Biochemist: The target is an archaeal Roadblock/LAMTOR2 domain-containing protein: MEATCMPRKKKTVQNLAAVTEPLTVETSTNDLRARLDEIKAYDSVIGYILRNSTSAAIDLKDPTKIIDYAILSSSALDASQKMSELFNLGDVKDIIVEGKDVKVLSLTVDENKISVFMEKNADCGKILKKLRVA

The starting nanobody is: QVQLAESGGGLVQAGGSLRLSCAASGRTDSIKHLGWFRQAPGKERDFVAGILLDFGYPYYADSVKGRFTITRDNYKNTLYLQMDSLKPEDTAVYYCKGDILRGPYFEIYEVWGQGTLVTVSS

Folding the sequences together gives this model.
């Protein structure tokens, strides 16, 4: 009898001054997380948030900003939903919010909500291609 | 308007356990983050543990990782901090903090509870 019980990774959230390790248990989410880890290695990328109904992964180069960036992520997605409802746009594919020093690209892939935070001059098109898989 | 009420503080011996509660009331749907901070005598207020409510993902300061656990009661809008293996260095006033997003300009406001004292002796 084969025991295939992989230990469920404990959700690991370290001090905001320490490295944050994402923890998730989703088949499609594992592939997305691998792509997001590649994207985070880009010099212009500050970090990412990946979440769905059962899990969240937050991986930021500066963890002291986790609250601000998480609120920015949620607000961008909420705003896009409200605009779609107000103007009858249907499902929003993605939203980019560009501020003075930072921009966020937010999108939904299947049931996963993703925000990628980056320097203002980063190439969002390159990141979108990496995340959008047919 | 959001109000936070902490409870559960007290005196406990080193190695013991204690559970703190933070009950949120008012317009709780506007809260984006709930967290625990502590202030030891003569020191600044330090982050302990928190949860991003839209994500449901708890996170912890290194000094408490593995010993403290955040949980939520979704029906009561209450955040709990289970504190195990307590040390004298954990002695502090523990505060619950909420971060509220307020429109239309997307301003973030902080709300703090009044604090609950935890004393770890021996």
């Amino acid at each position: 009898m084969e025991a295939t019980c992989m230990p469920r990774k404990k959700k690991t959230v370290q001090n905001l001054a320490a490295v944050t390790e994402p923890l998730t248990v989703e088949t499609s989410t594992n592939d997305l997380r691998a792509r997001l880890d590649e994207i985070k290695a880009y010099d212009s990328v500050i970090g990412y948030i990946l979440r769905n109904s059962t899990s969240a992964a937050i991986d930021l180069k500066d963890p002291t900003k986790i609250i601000d960036y998480a609120i920015l992520s949620s607000s961008a997605l909420d705003a896009s939903q409200k605009m779609s409802e107000l103007f009858n746009l249907g499902d929003v594919k993605d939203i980019i919010v560009e501020g003075k020093d930072v921009k966020v690209l937010s999108l939904t892939v299947d049931e996963n909500k993703i925000s990628v935070f980056m320097e203002k001059n980063a190439d969002c098109g390159k990141i979108l291609k990496k995340l959008r898989v047919a | 308007q959001v109000q936070l009420a902490e409870s559960g503080g007290g005196l406990v011996q080193a190695g013991g356990s204690l559970r703190l509660s933070c009950a949120a009331s008012g317009r709780t749907d506007s809260i984006k983050h709930l967290g625990w901070f502590r202030q030891a005598p003569g020191k600044e207020r330090d982050f302990v543990a928190g949860i991003l409510l839209d994500f449901g993902y708890p996170y912890y300061a290194d000094s408490v990782k593995g010993r403290f656990t955040i949980t939520r009661d979704n029906y009561k809008n209450t955040l709990y901090l289970q504190m195990d293996s307590l040390k004298p260095e954990d002695t502090a006033v523990y505060y619950c903090k909420g971060d509220i997003l307020r429109g239309p300009y997307f301003e973030i406001y902080e709300v703090w509870g009044q604090g609950t004292l935890v004393t770890v002796s021996s």

Structural biologist: Every structure and effect on binding we discuss comes from computation, not experiment.

Biochemist: Numbering each chain sequentially, the first trial is K32F in the binder's CDR1. Lys32 rests against target Ile71 and forms a salt bridge with Asp78. Would this replacement mature affinity?

Structural biologist: Yes, predicted affinity improves, and K32F enters the parent sequence. The binder adopts a different pose, with Phe32 against target Ala70 and Ile71. Covering that nonpolar patch with a ring may be worth more than the salt bridge.

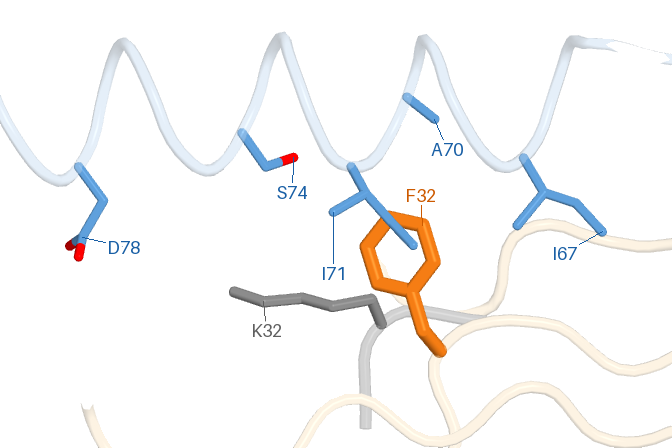
K32F near target Ala70, Ile71 and Asp78, with the old side chain gray, the new one orange and target residues blue. In every panel, a dashed line is a polar contact in that particular model; the text follows the consensus of the predictions, so the two can differ.

Biochemist: In CDR3, Phe106 touches target Ser75, and Ile108 touches target Ile71. How would you characterise F106Y and I108K together?

Structural biologist: Favourable: modelled binding improves, and both are kept. The old contacts persist, while Tyr106 adds a hydrogen bond to target Asp78 and Lys108 a salt bridge to target Asp68. Pairing with these acidic groups could help, but this trial cannot apportion the credit.

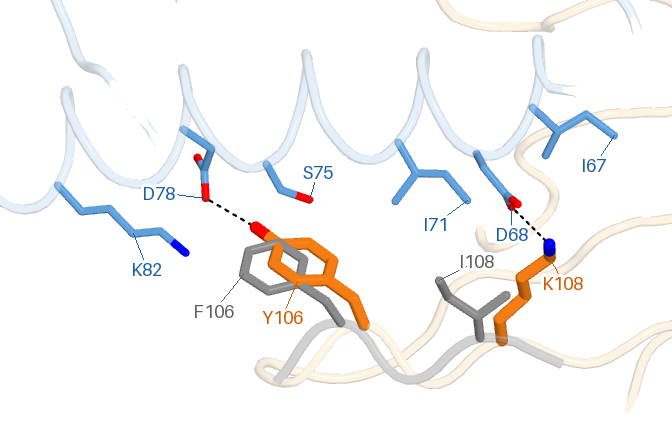
F106Y and I108K with target Asp68, Ile71, Ser75 and Asp78.

Biochemist: Binder Phe32 lies against target Ala70 and Ile71. Could F32M give a tighter hold?

Structural biologist: No, the predicted hold is looser, so Phe32 stays. Met32 touches only Ile71, the pose shifts, and binder Tyr57 loses a hydrogen bond to the backbone of target Ile58. A rigid ring may seat the binder better than a flexible chain.

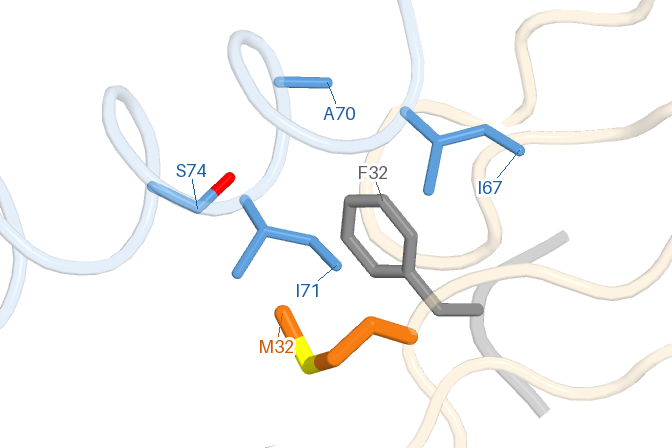
F32M beside target Ala70 and Ile71.

Biochemist: Besides making that backbone bond, Tyr57 in CDR2 contacts target Ala56, Ala57, Ile58 and Ile66. Binder Tyr59 also meets Ile66. What is the impact of Y57D with Y59L?

Structural biologist: Computed binding strength decreases sharply, and neither is kept. The variant cannot be placed reliably, so its contacts are unknown. Putting a charge against a nonpolar surface is plausibly costly, though losing either ring could matter.

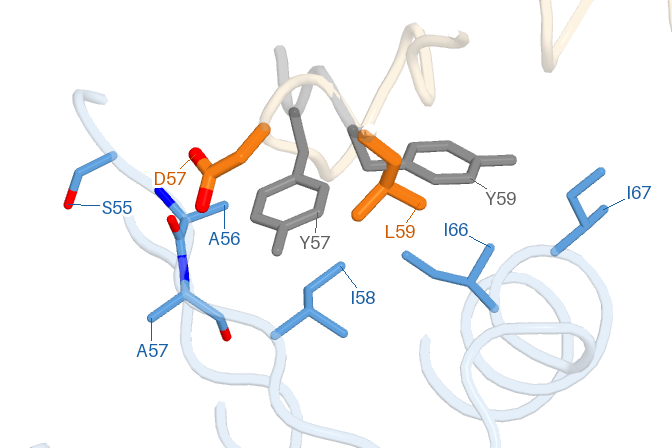
Y57D and Y59L laid onto the parent's pose, with target Ala56, Ala57, Ile58 and Ile66.

Biochemist: Phe55, also in CDR2, nestles among target Ile49, Arg51, Ile58 and Ala70. Can the F55L variant out-bind the parent sequence?

Structural biologist: No, it is predicted to fall far short, and no dependable pose emerges. Leucine is hydrophobic too, but probably lacks the size and flat shape to fill this space between the target's strands and helix.

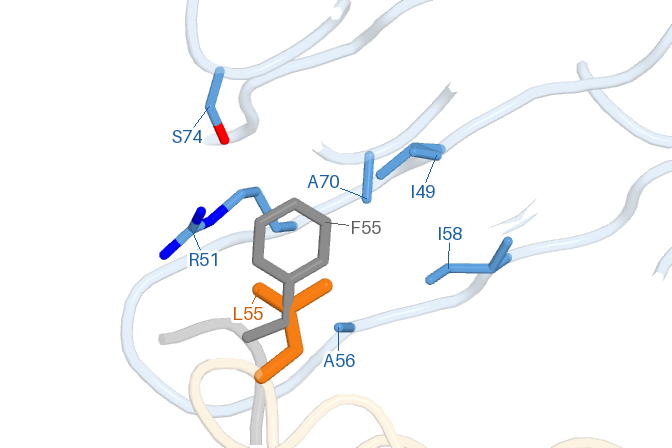
F55L among target Ile49, Arg51, Ile58 and Ala70.

Biochemist: Return to binder Tyr57, which covers target Ala56 through Ile58 and Ile66. Hypothetically, would Y57H alone make binding worse or better?

Structural biologist: Far worse in the prediction, with no trustworthy placement. Histidine is aromatic and can form hydrogen bonds, but it may be too short and polar to cover that surface while reaching the Ile58 backbone.

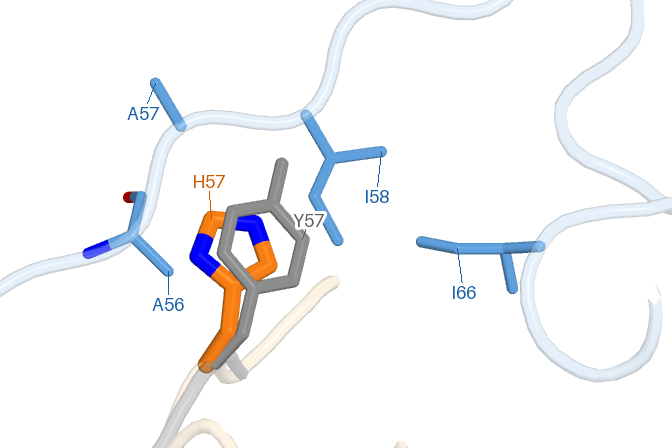
Y57H laid onto the parent's pose, beside target Ala56, Ala57, Ile58 and Ile66.

Biochemist: Binder Tyr106 touches target Ser75 and hydrogen-bonds to Asp78. Would Y106S count as affinity maturation?

Structural biologist: No, predicted affinity stays about flat, and the parent sequence stands. The pose shifts, and Ser106 makes no lasting contact with the target. Tyrosine's contacts therefore seem to add little overall, hinting that I108K mattered more in the earlier pair.

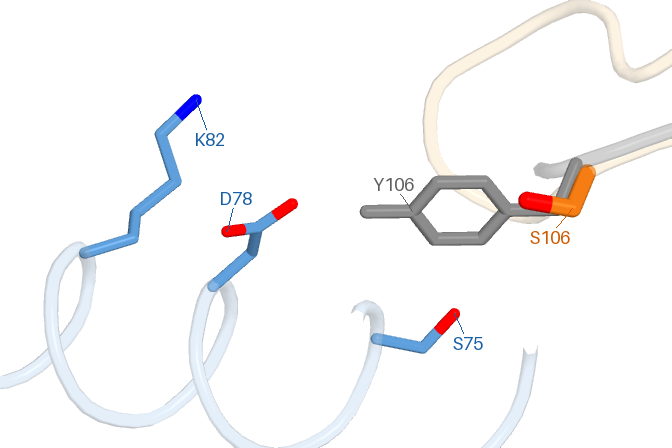
Y106S with target Ser75, Asp78 and Lys82.

Biochemist: Starting again from Tyr106, against target Ser75 and Asp78, how would you characterise Y106R?

Structural biologist: Highly favourable: modelled binding improves greatly, and Arg106 joins the parent sequence. It lies against target Ser75 and hydrogen-bonds to both Ser74 and Ser75. Its long side chain ends in several hydrogen-bond donors, which probably suits these neighbouring serines. No salt bridge to Asp78 appears.

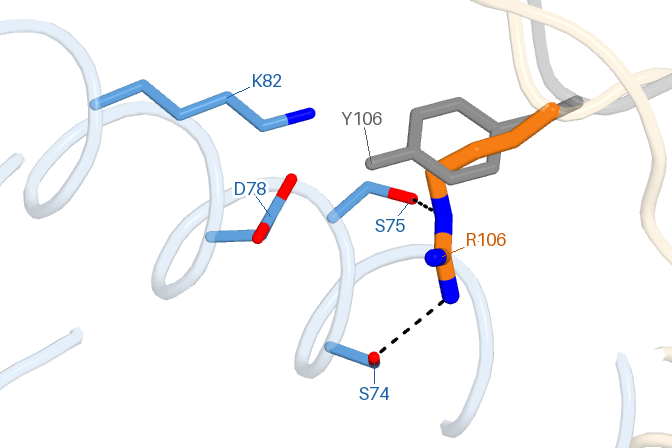
Y106R with target Ser74, Ser75 and Asp78.

Biochemist: Leu101 in CDR3 leans on target Ile71. Could L101M tighten the hold?

Structural biologist: No, a much looser hold is expected. Met101 still touches Ile71, but the pose shifts, and binder Phe32 trades target Ala70 for Ile67. Leucine's branched shape may help position the neighbouring loop on the helix.

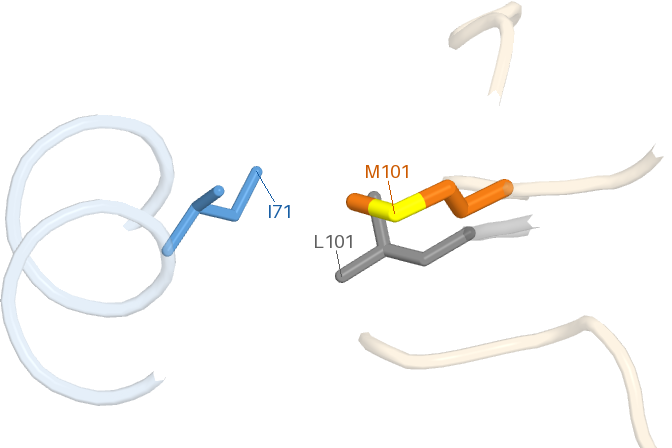
L101M next to target Ile71.

Biochemist: Binder Arg106 bonds to target Ser74 and Ser75. What does R106K do to binding strength?

Structural biologist: Predicted strength decreases, so arginine stays. Lys106 keeps the positive charge but finds no stable partner on the target. That suggests arginine's reach and hydrogen-bonding geometry matter beyond its charge.

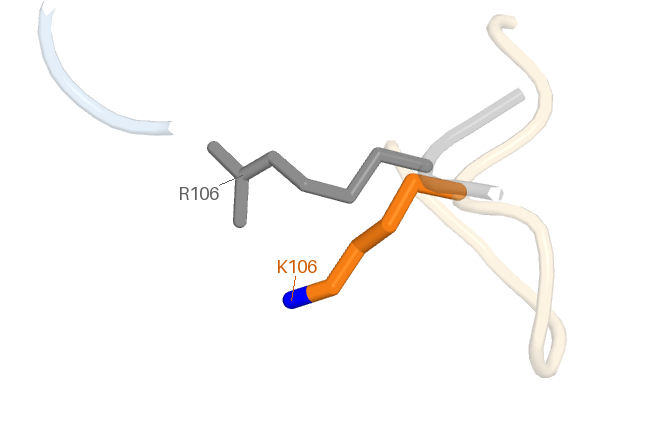
R106K, with the parent binder laid onto the new pose and no target residue near enough to draw.

Biochemist: Binder Leu101 still sits against target Ile71. Can the L101E variant out-bind the parent sequence?

Structural biologist: No, its computed binding falls far short, and there is no reliable pose to inspect. Isoleucine offers a carboxylate no polar partner, so burying glutamate there would probably cost its hydration with little return.

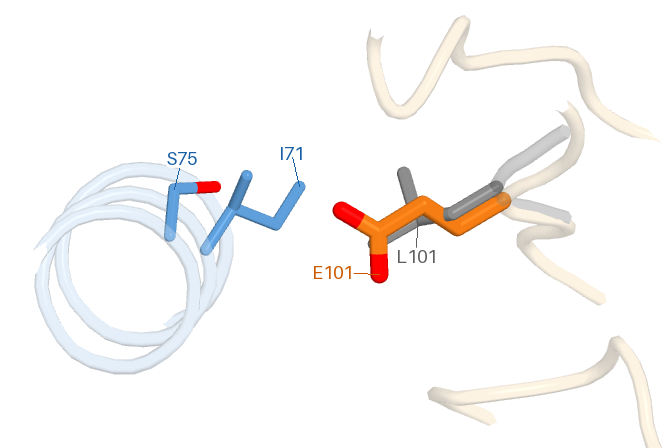
L101E near target Ile71 and Ser75.

Biochemist: Binder Phe55 contacts target Ile49, Arg51, Ile58 and Ala70. Would F55W make for a worse or better binder?

Structural biologist: Worse, according to the prediction, so Phe55 remains. Trp55 touches the same residues, so the contacts do not explain the loss. Taken with the leucine result, it suggests a space that fits phenylalanine better than something smaller or larger.

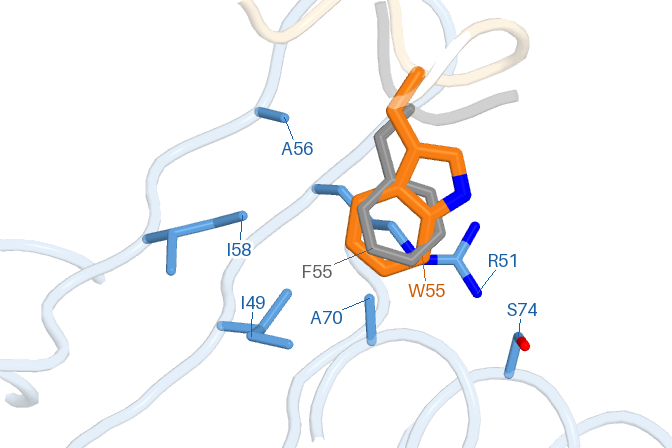
F55W among target Ile49, Arg51, Ile58 and Ala70.

Biochemist: His33 in CDR1 touches target Ile67. Would H33M be an affinity-maturing replacement?

Structural biologist: No, it severely erodes predicted affinity. Met33 keeps the Ile67 contact, but binder Lys108 loses its salt bridge to target Asp68. Histidine may help organise the neighbouring CDR3, although the local contact alone does not account for the drop.

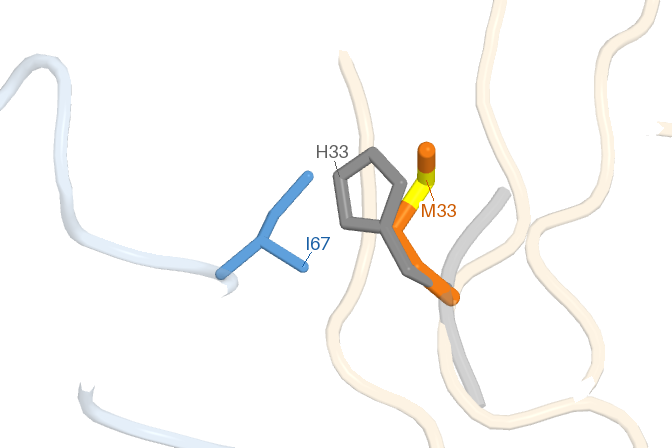
H33M beside target Ile67.

Biochemist: Binder Phe32 now touches target Ala70, Ile71 and Ser74, while binder Arg106 bonds to Ser74 and Ser75. How would you characterise F32Y with R106I?

Structural biologist: Very unfavourable: modelled binding suffers greatly, and neither is kept. Tyr32 still lies against Ala70 and Ile71, adding hydrogen bonds to their backbones and to Ser74. However, Ile106 makes no persistent contact, and binder Leu101 loses target Ile71. Removing arginine plausibly contributes, given the lysine result, but the effect of Tyr32 alone is unknown.

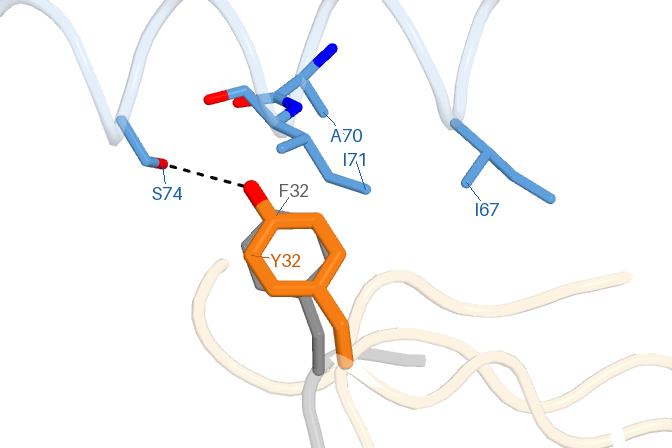
F32Y with target Ala70, Ile71 and Ser74.

Biochemist: Binder Tyr57 retains its contacts with target Ala56, Ala57, Ile58 and Ile66, including the backbone bond. Could Y57N give a tighter hold?

Structural biologist: No, the predicted hold is far looser, with no convincing pose. Asparagine can form hydrogen bonds but, like histidine and aspartate, probably cannot supply tyrosine's combination of reach and broad packing surface.

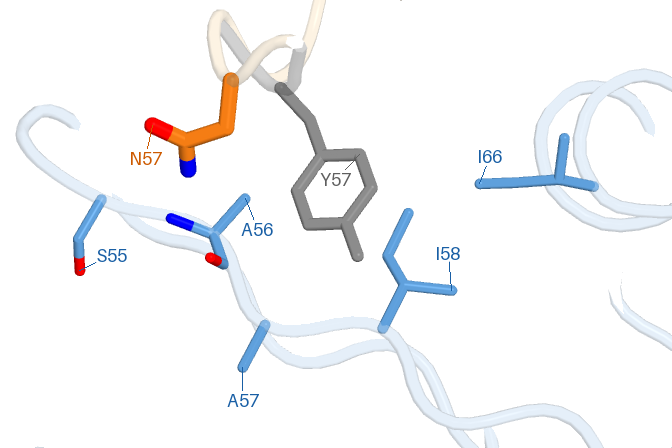
Y57N laid onto the parent's pose, with target Ala56, Ala57, Ile58 and Ile66.

Biochemist: Which design is best overall?

Structural biologist: The one carrying K32F, F106R and I108K, which has a confidently modelled interface and is predicted to bind far better than the start: QVQLAESGGGLVQAGGSLRLSCAASGRTDSIFHLGWFRQAPGKERDFVAGILLDFGYPYYADSVKGRFTITRDNYKNTLYLQMDSLKPEDTAVYYCKGDILRGPYREKYEVWGQGTLVTVSS

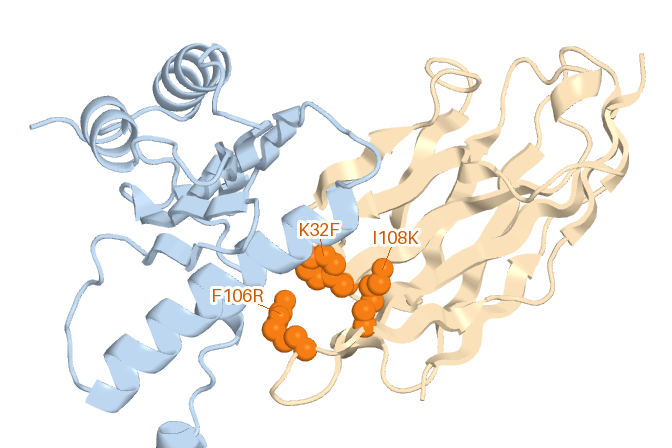
The whole final complex, with the target pale blue, the binder pale orange and side chains that differ from the start as orange spheres.

Biochemist: What does this target want from a binder?

Structural biologist: The predictions favour closely fitted nonpolar packing, supported by specific polar contacts. In CDR2, they favour phenylalanine at 55, among target Ile49, Arg51, Ile58 and Ala70, and tyrosine at 57, lying along the target's strand and bonding to its backbone. Binder Leu52 and Tyr59 also cover target Ile66, though neither is tested alone.

On the target's helical surface, they favour the binder's aromatic Phe32 and branched Leu101 around target Ile71, with binder His33 against target Ile67. Arginine at binder position 106 is preferred for bonding to target Ser74 and Ser75. Binder Lys108 pairs with target Asp68, though its separate benefit is only inferred.

They disfavour shorter polar residues at binder position 57, resizing Phe55, an acid at 101, and methionine at 32, 33 or 101. Even lysine for Arg106 lowers predicted binding, so matching charge or hydrophobicity appears insufficient here without the shape and reach to go with it.